User: A tryptophan, bulkiest of the amino acids, sits in a helix at the site this nanobody faces. The target is 2-succinyl-6-hydroxy-2,4-cyclohexadiene-1-carboxylate synthase from Mycobacteriales.

Target sequence: MTGQKPPLVLLHPFTSSGRIWDELVPLLSDHHTVYAPTGTGHRGGRTPQRRPVTTADLYDDAERWLDENNLDRPNLVGNSGGAGAAIELARRGRASSVCAISPAGFWSTSDGSAARVIRLVRLGGRVFRVMAPVAPLLLRTPLGRRLALRNFVCHGERLRPERAYALFFEDPLGCTIMNEVEPDEIQPLDPLPCPITLAWAQHARFVPAEPYGRIARDRLPGANWVDLPGTGHNAFIDAPQLVAKVILATTGAAS

Starting nanobody: QVQLVESGGGLVQAGDSLTLSCAASGRTFSIYTMGWFRQHPGKEREFVASILVSSGITYYADSVKGRFTISRDDVKNMVYLQMNSLKPEDTAVYYCAAPTEVYVGGDANVYDYWGQGTQVTVSS

This is the structural model for those sequences.
């Protein structure tokens, strides 16, 4: 017997894993059958079949995952790189709706903005590797969690120390493809193949609303725009109730 | 791969308590959800409880809410099902199970790894 709730797939940001969504999941589970797969080359995900892994390979693997789970056109949520994957799956006709949270990829290769973002991600990975031995100590206090995680979330103090370590140290350290995936540019999509919401975190330090939100509106002119006040890049950790409301409005479950 | 082994089943009286254990081994680092299902004689497996391993967030079937508690010991790779106020209707084979991904829902077909089961019998 199959479930009666419409499927909803949560696509994690680059270097993370499906477990980053845990606080959001209970707010969605009454309305949807919720899946949060871990992408190829990420901690807990599949081993890549070939190296180097491209963004196109990650998109193809996400679509294959949908096929293997008999999901034709699920509702999709993505954050950062996962939002880019959600938009690409929509382009392929594989989505009933998309909620894209601070999507990565609304840049241009001609002005160096894509290269700058990937350099910051790679530098961050090096910093994490150096800091990993002392990170458990830094994460023991609420102040330590707030300061150490400030580039990702506004309220790191709300995460338990072991969860903060798992999400922001263990997962990136377990990402075997961090230094080989090149940035991809999200191409224009008009008309939209399904409802799409662009939900932008106020303090998205990696992918700020200016200029990237403006570019996103230009490339997806039919998409709904929603600001997420008081949130960092991983907005669903800072404000899970707000993010869930935006998602359910996008999927139509709240109406 | 992942192997799951249940223990702690047995025969008890209505109103008693019982704790089931599930030991996970193998590639446990890739397991983000652990759950318990049960199978009554002649029926399909039904969802009992689950836990999201990283956050500790739990879910329960309506029939067991308030009586059963799922918990975990991350150091030992153990998941427990504390069953209080047992009823004859709780008599079943109990299975520990895990999907390969984070999942919230009661569809047994999503779960990839299963233990062999442990019998719980609750007499009147």
């Amino acid at each position: 017997m199959t479930g009666q709730k419409p499927p909803l797939v949560l696509l994690h940001p680059f270097t993370s894993s499906g477990r980053i969504w845990d606080e959001l999941v209970p707010l969605l589970s009454d309305h949807h059958t919720v899946y949060a797969p871990t992408g190829t080359g990420h901690r807990g995900g599949r081993t890549p079949q070939r190296r180097p892994v491209t963004t196109a390979d990650l998109y193809d693997d996400a679509e294959r995952w949908l096929d293997e789970n008999n999901l034709d056109r699920p509702n999709l949520v993505g954050n950062s790189g996962g939002a880019g994957a959600a938009i690409e799956l929509a382009r392929r006709g594989r989505a009933s709706s998309v909620c894209a949270i601070s999507p990565a990829g609304f840049w241009s290769t001609s002005d160096g903005s894509a290269a700058r973002v990937i350099r910051l991600v790679r530098l961050g990975g090096r910093v994490f590797r150096v800091m990993a031995p002392v990170a458990p100590l830094l994460l023991r206090t609420p102040l330590g969690r707030r300061l150490a995680l400030r580039n990702f979330v506004c309220h790191g103090e709300r995460l338990r120390p072991e969860r903060a370590y798992a999400l922001f140290f263990e997962d990136p350290l377990g990402c075997t493809i961090m230094n080989e995936v090149e940035p991809d540019e999200i191409q224009p999509l008009d008309p939209l193949p399904c409802p799409i919401t662009l939900a932008w975190a106020q303090h998205a330090r990696f992918v700020p609303a200016e200029p990237y939100g403006r570019i996103a509106r230009d490339r997806l002119p039919g998409a709904n725009w929603v600001d997420l006040p008081g949130t960092g890049h991983n907005a669903f950790i800072d404000a899970p109730q707000l993010v869930a409301k935006v998602i359910l409005a996008t999927t139509g479950a709240a109406s | 791969q992942v192997q799951l082994v249940e223990s702690g089943g047995g025969l008890v009286q209505a109103g008693d308590s019982l704790t089931l254990s599930c030991a996970a081994s193998g590639r446990t680092f890739s397991i983000y959800t652990m759950g318990w299902f049960r199978q009554h004689p002649g029926k399909e497996r039904e969802f009992v409880a689950s836990i999201l391993v990283s956050s500790g967030i739990t879910y329960y079937a309506d029939s067991v809410k308030g009586r059963f508690t799922i918990s975990r010991d991350d150091v030992k790779n153990m998941v427990y099902l504390q069953m209080n106020s047992l009823k004859p209707e709780d008599t079943a084979v109990y299975y520990c199970a895990a999907p390969t991904e984070v999942y919230v829902g009661g569809d047994a077909n999503v779960y990839d790894y299963w233990g062999q089961g442990t019998q719980v019998t609750v007499s009147s």

How should I read the structures and outcomes?

Expert: All of them are computed predictions, with no experiment behind them. Every mutation is in the nanobody, numbered sequentially along its chain. Each variant is built on and compared with the current lead, initially the starting design.

User: For binding to the target, is Tyr32Phe/Leu52Ala an upgrade or a downgrade?

Expert: A large predicted downgrade. In CDR1, Tyr32 packs against target Ser17 and Arg19 and hydrogen-bonds to the Arg43 backbone. In CDR2, Leu52 rests on target Asp22 and Val25. The variant sheds a hydroxyl and much of a hydrophobic side chain, and has no reliable pose. Either loss could be responsible.

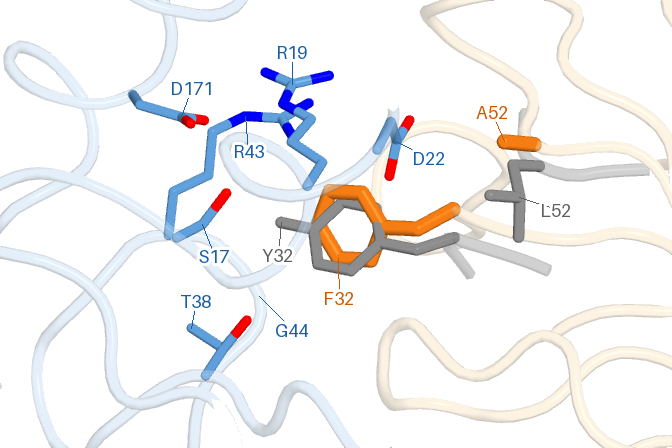
Tyr32Phe/Leu52Ala near target Arg19, Asp22 and Arg43, with old side chains gray, new ones orange and target residues blue. Throughout, dashed lines are the polar contacts of just the one model drawn; the text follows the consensus of the predictions, so the two can differ.

User: Tighter or looser binding after Leu52His?

Expert: Much looser, by prediction. Leucine's contacts with target Asp22 and Val25 give way to an uncertain placement of the whole nanobody. A flat, polar ring probably fits this helix surface less well than a branched hydrocarbon.

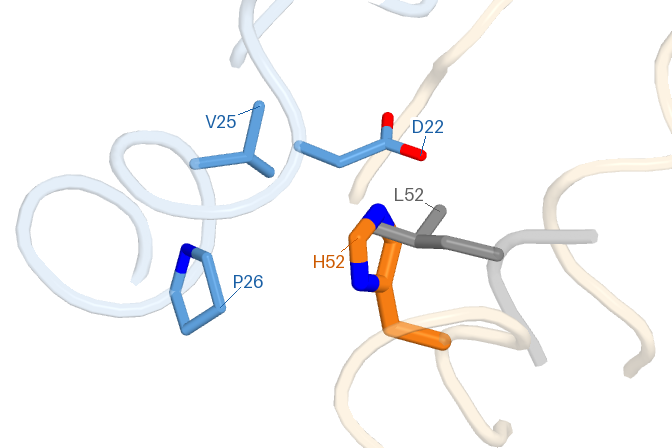
Leu52His beside target Asp22, Val25 and Pro26.

User: Tyr32Phe/Ser54Thr: keep or toss, binding-wise?

Expert: Toss; predicted binding worsens sharply. Phe32 still touches target Arg19 but loses Ser17 and the Arg43 hydrogen bond. CDR2 position 54 switches its hydrogen bond from target Arg163 to Arg19, and neighboring Ser55 loses its backbone bond to target Asp22. Both loops are disturbed, so the blame cannot be assigned.

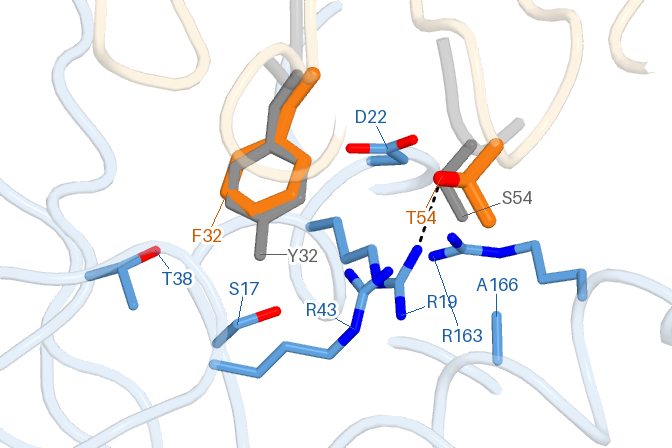
Tyr32Phe/Ser54Thr with target Ser17, Arg19, Arg43 and Arg163.

User: Tag Phe29Ser/Glu101Val as better, worse or a tie.

Expert: Better in the predictions, and it becomes the current lead. CDR1's Phe29 packs on target Gly44 and bonds to Arg43 through its backbone, whereas serine only grazes them. In CDR3, Val101 gives up glutamate's hydrogen bond to the target Thr38 backbone but stays against Pro37 and Trp65, nonpolar rings that plausibly prefer an uncharged neighbor. Nanobody Tyr32 also gains packing and a hydrogen bond with Thr38. Neither mutation can be credited alone.

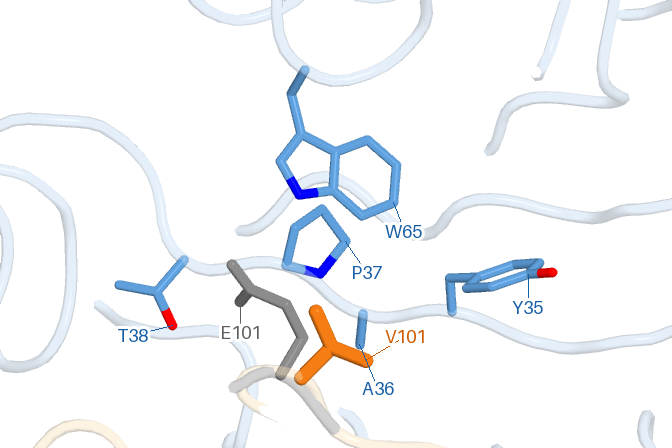
Glu101Val near target Pro37, Thr38 and Trp65.

User: Rate Ala108Glu: helps, hurts or neutral?

Expert: Neutral, as modelled, so the current lead stands. Neither alanine nor glutamate at this CDR3 position makes lasting contact with the target, which likely explains why the added charge matters little.

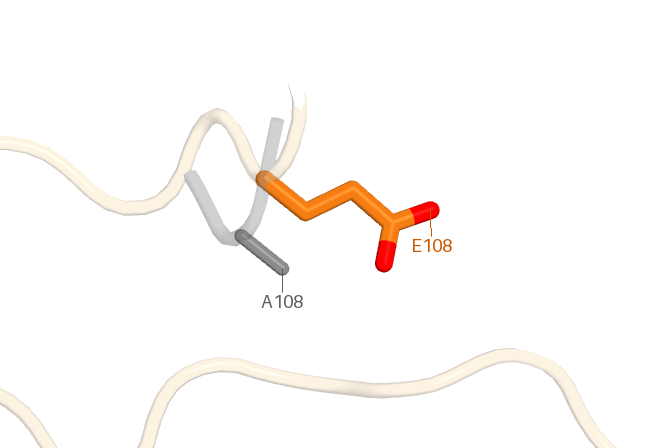
Ala108Glu, with no target residue close enough to draw.

User: Is Ser55Gly an upgrade or a downgrade for binding?

Expert: A steep downgrade in the predictions. Ser55 in CDR2 hydrogen-bonds to target Asp22 through both backbone and side chain, and packs against it and Arg163. With glycine, no dependable pose emerges. Removing the hydroxyl probably breaks a two-point grip on the carboxylate, and may loosen the loop too.

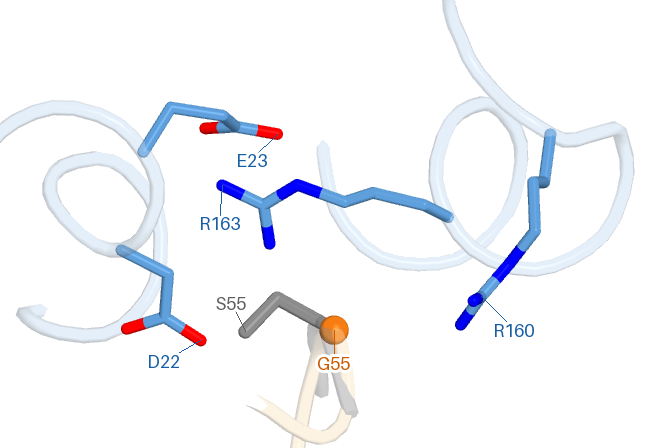
Ser55Gly beside target Asp22 and Arg163.

User: Does Tyr32Ser/Val110Phe bind tighter or looser?

Expert: It is predicted to be far looser. Tyr32 spans target Ser17, Arg19, Thr38 and Arg43, while Val110 in CDR3 leans on target Tyr35. The variant's position is unresolved. Serine is probably too short to replace tyrosine, and phenylalanine may crowd Tyr35, but the effects are not separable.

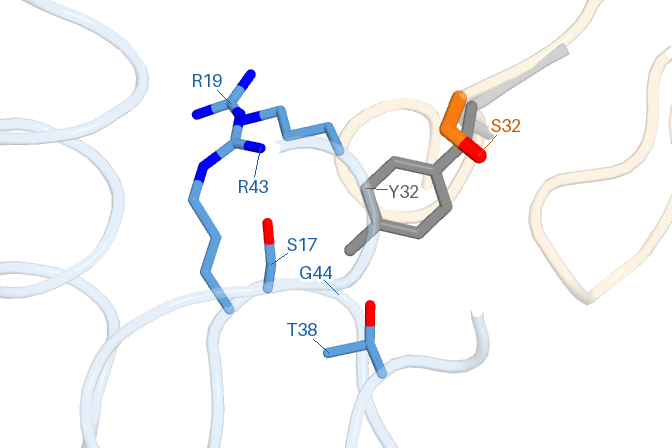
Tyr32Ser, laid onto the earlier design's pose, near target Ser17, Arg19, Thr38 and Arg43.

User: Keep or toss Ser54Arg/Tyr59Trp?

Expert: Toss; modelled binding is much worse. Ser54 packs on target Arg19 and hydrogen-bonds to Arg163 and, through its backbone, Arg160. Tyr59, also in CDR2, touches target Pro26. The variant finds no convincing pose. Another positive charge among those arginines could be repelled, though the larger ring at 59 may contribute.

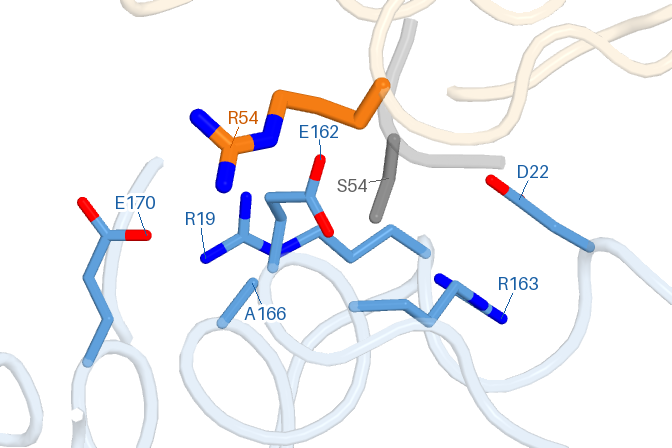
Ser54Arg near target Arg19, Asp22 and Arg163.

User: Better, worse or a tie for Tyr32His?

Expert: Worse, by prediction. Histidine retains the packing on target Arg19 but loses Ser17 and the hydrogen bonds to Thr38 and Arg43. Nanobody Ser29 settles against target Arg43, while nanobody Val102 leaves Arg19. The smaller ring apparently cannot match the reach of tyrosine and its hydroxyl.

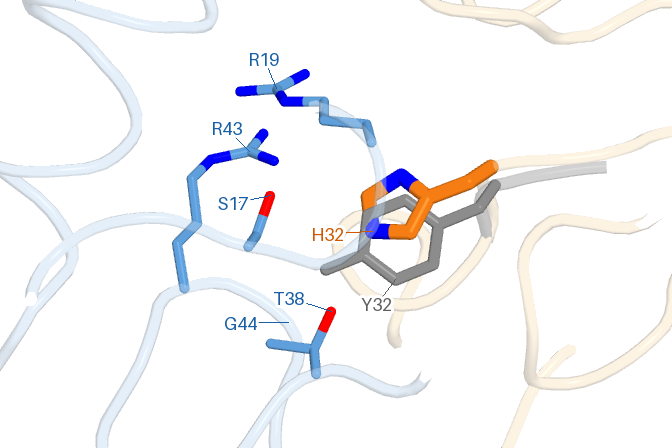
Tyr32His with target Ser17, Arg19, Thr38 and Arg43.

User: Does Val110Met help, hurt or do neither?

Expert: It hurts predicted binding badly. Valine packs on target Tyr35, and with methionine the complex cannot be placed reliably. Both are hydrophobic, so a compact shape may be what matters, which would fit the phenylalanine variant too. That one contact hardly explains so large a drop.

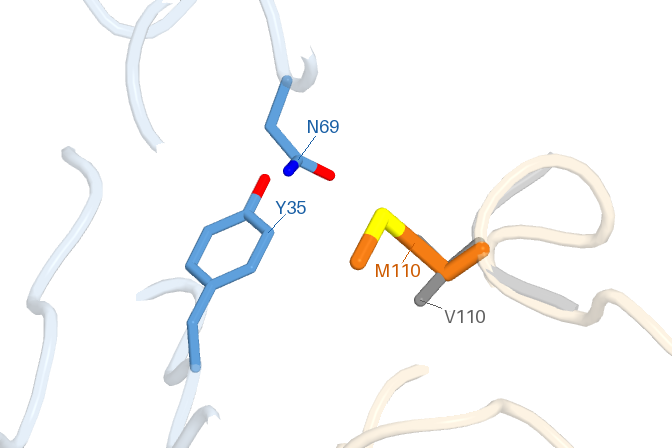
Val110Met near target Tyr35 and Asn69.

User: Upgrade or downgrade with Ser55Pro?

Expert: A major computed downgrade. Serine's hold on target Asp22 and Arg163 is replaced by no trustworthy pose. Proline has neither a hydroxyl nor a backbone NH to offer the carboxylate. Since glycine keeps the NH and also fares badly, the hydroxyl looks important.

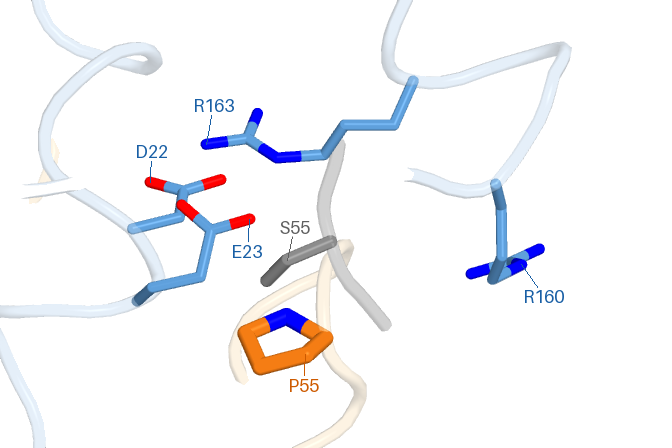
Ser55Pro beside target Asp22 and Arg163.

User: Tighter or looser after Ser30Asn/Tyr32Arg?

Expert: Considerably looser, as predicted. CDR1 position 30 loses its contact with target Gly44. Arg32 abandons tyrosine's partners to touch target Gly18 and bond to the Ala36 backbone. The nanobody shifts, gaining contacts with target Glu23, Val25 and Tyr35 but losing Pro37 and hydrogen bonds to Gly45 and Arg163. The new arrangement seems a poor trade, whichever mutation drives it.

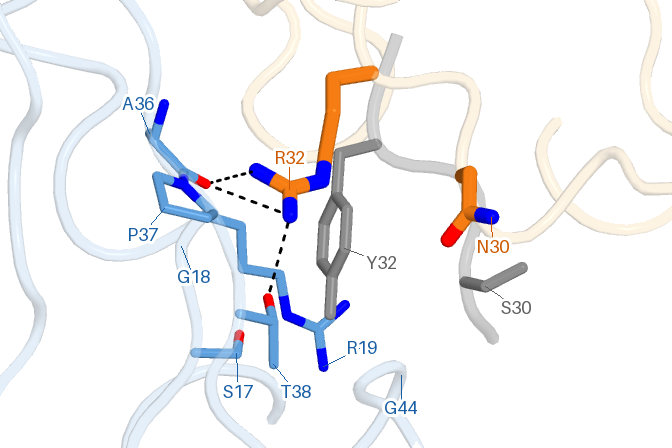
Tyr32Arg/Ser30Asn near target Gly18, Arg19, Ala36 and Gly44.

User: Val53Trp/Pro99Ser: keep or toss?

Expert: Keep; predicted binding improves, making this the current lead. Neither position 53 in CDR2 nor 99 in CDR3 contacts the target steadily, before or after. Nanobody Val101 gains packing on target Tyr35 and Ala36, while hydrogen bonds from Tyr32 to target Thr38 and from Ser54 to target Arg160 disappear. Altered loop shape is a possible cause, but the contacts do not settle it.

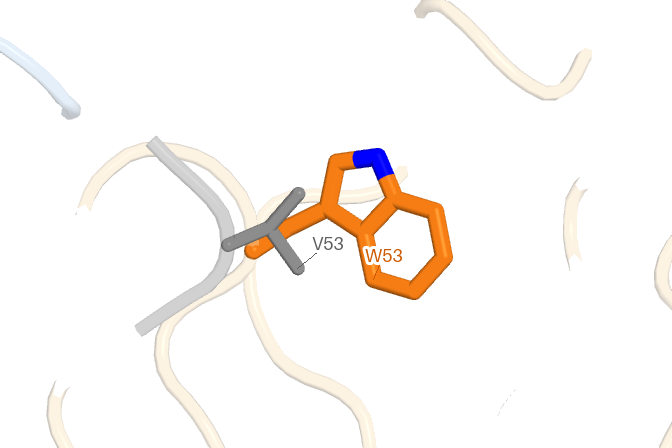
Val53Trp, with no target residue close enough to draw.

User: Tag Val102Asn/Tyr103Leu: better, worse or tie?

Expert: Far worse in the model. In CDR3, Val102 packs on target Gly18, Arg19 and Ala36 and pairs backbone to backbone with Ala36, while Tyr103 lies on the target strand at Thr33 and Tyr35. The variant has no secure placement. Making a packed valine polar could unsettle this stretch, as could removing the aromatic ring.

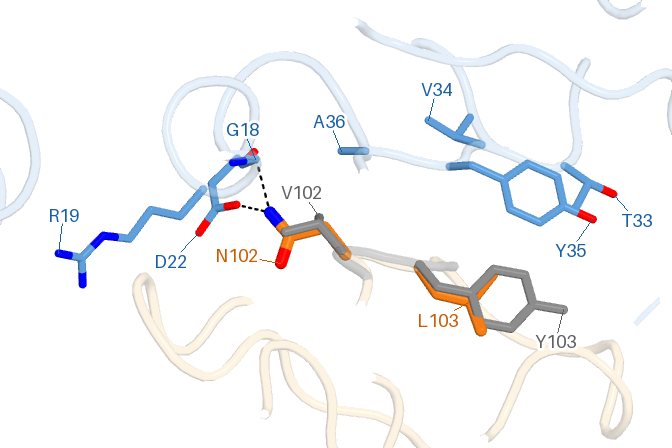
Val102Asn/Tyr103Leu with target Gly18, Arg19, Thr33, Tyr35 and Ala36.

User: How does Ser55Asn/Gly105Ile rate: helps, hurts or neutral?

Expert: It hurts, with a large predicted loss and no clear pose. Asparagine can donate hydrogen bonds, but may be too long to copy serine's grip on target Asp22. Gly105 has no stable target contact, yet a branched residue there could strain CDR3. Either may be the cause.

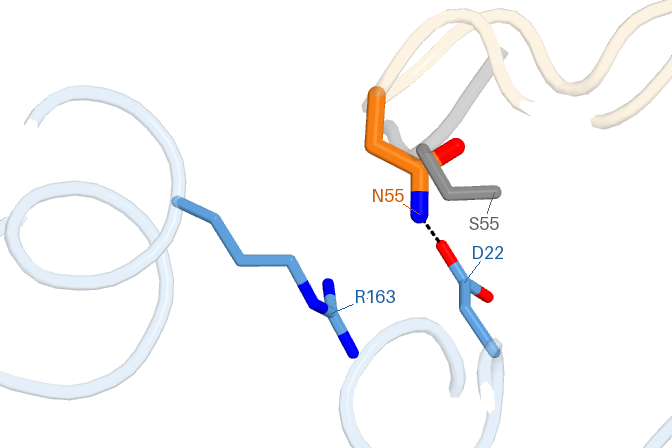
Ser55Asn beside target Asp22 and Arg163.

User: Is Tyr59Arg an upgrade or a downgrade?

Expert: Neither; a predicted sideways move that is not carried forward. Tyrosine by now only brushes target Val25, Pro26 and Ser29, while arginine hydrogen-bonds to that serine. Nanobody Ile57 gains target Glu23, but nanobody Val104 loses target Ser29. The changes may simply cancel.

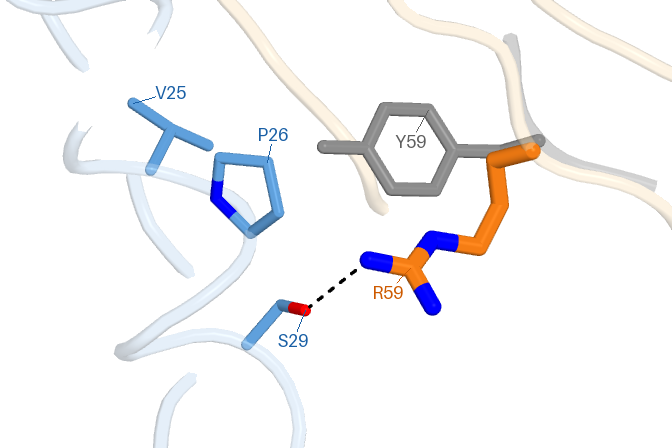
Tyr59Arg near target Val25, Pro26 and Ser29.

User: Tighter or looser with Val104Leu?

Expert: Tighter, by prediction, so it becomes the current lead. At this CDR3 position, valine packs on target Val25 and Ser29, whereas leucine packs on Val25 and Pro26. The longer side chain probably covers this nonpolar helix patch better. Nanobody Arg27 and Ile57 gain contacts with target Gly44 and Glu23 respectively, while Tyr103 loses target Thr33.

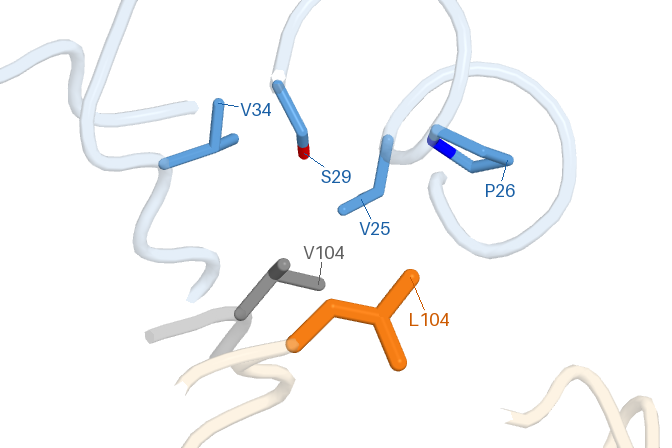
Val104Leu with target Val25, Pro26, Ser29 and Val34.

User: Which design comes out best overall?

Expert: The one carrying Phe29Ser/Val53Trp/Pro99Ser/Glu101Val/Val104Leu. It is predicted to bind far better than the start, and its interface is modelled with confidence.

Final nanobody: QVQLVESGGGLVQAGDSLTLSCAASGRTSSIYTMGWFRQHPGKEREFVASILWSSGITYYADSVKGRFTISRDDVKNMVYLQMNSLKPEDTAVYYCAASTVVYLGGDANVYDYWGQGTQVTVSS

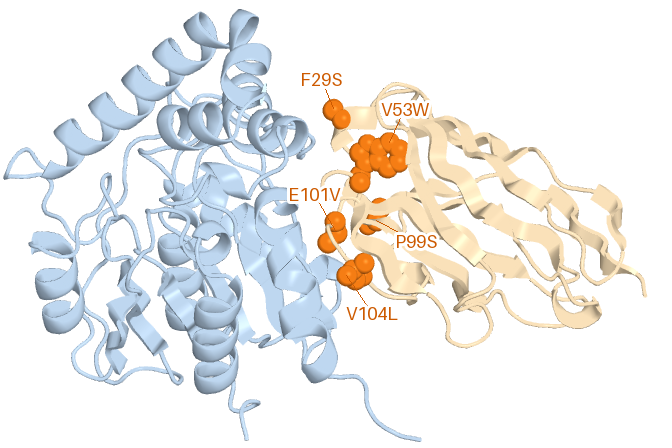
The final complex, with the target pale blue, the nanobody pale orange and side chains that differ from the start as orange spheres.

User: What does this target want from a binder?

Expert: The predictions favor precise hydrogen bonds beside close hydrophobic packing. In CDR1, they favor tyrosine at 32, reaching target Ser17, Arg19, Thr38 and Arg43, with Arg27, Ser29 and Ser30 along the target's Arg43 to Gly45 loop. In CDR2, they favor small hydroxyl residues, Ser55 for target Asp22 and Ser54 for target Arg163, flanked by aliphatic Leu52 and Ile57.

In CDR3, the favored design sets Val101 against target Tyr35, Ala36 and Trp65, Val102 along Ala36, Tyr103 on Tyr35, and Leu104 over Val25 and Pro26. Positions 59 and 108 each tolerate the charged residue introduced alone, and changes away from the contact surface can still matter.

The predictions argue against replacing Tyr32 or Ser55, putting a polar ring at 52, or lengthening Val110. Extra bulk or positive charge at 54 and polarity at 102 also look risky, though that evidence comes only from paired mutations.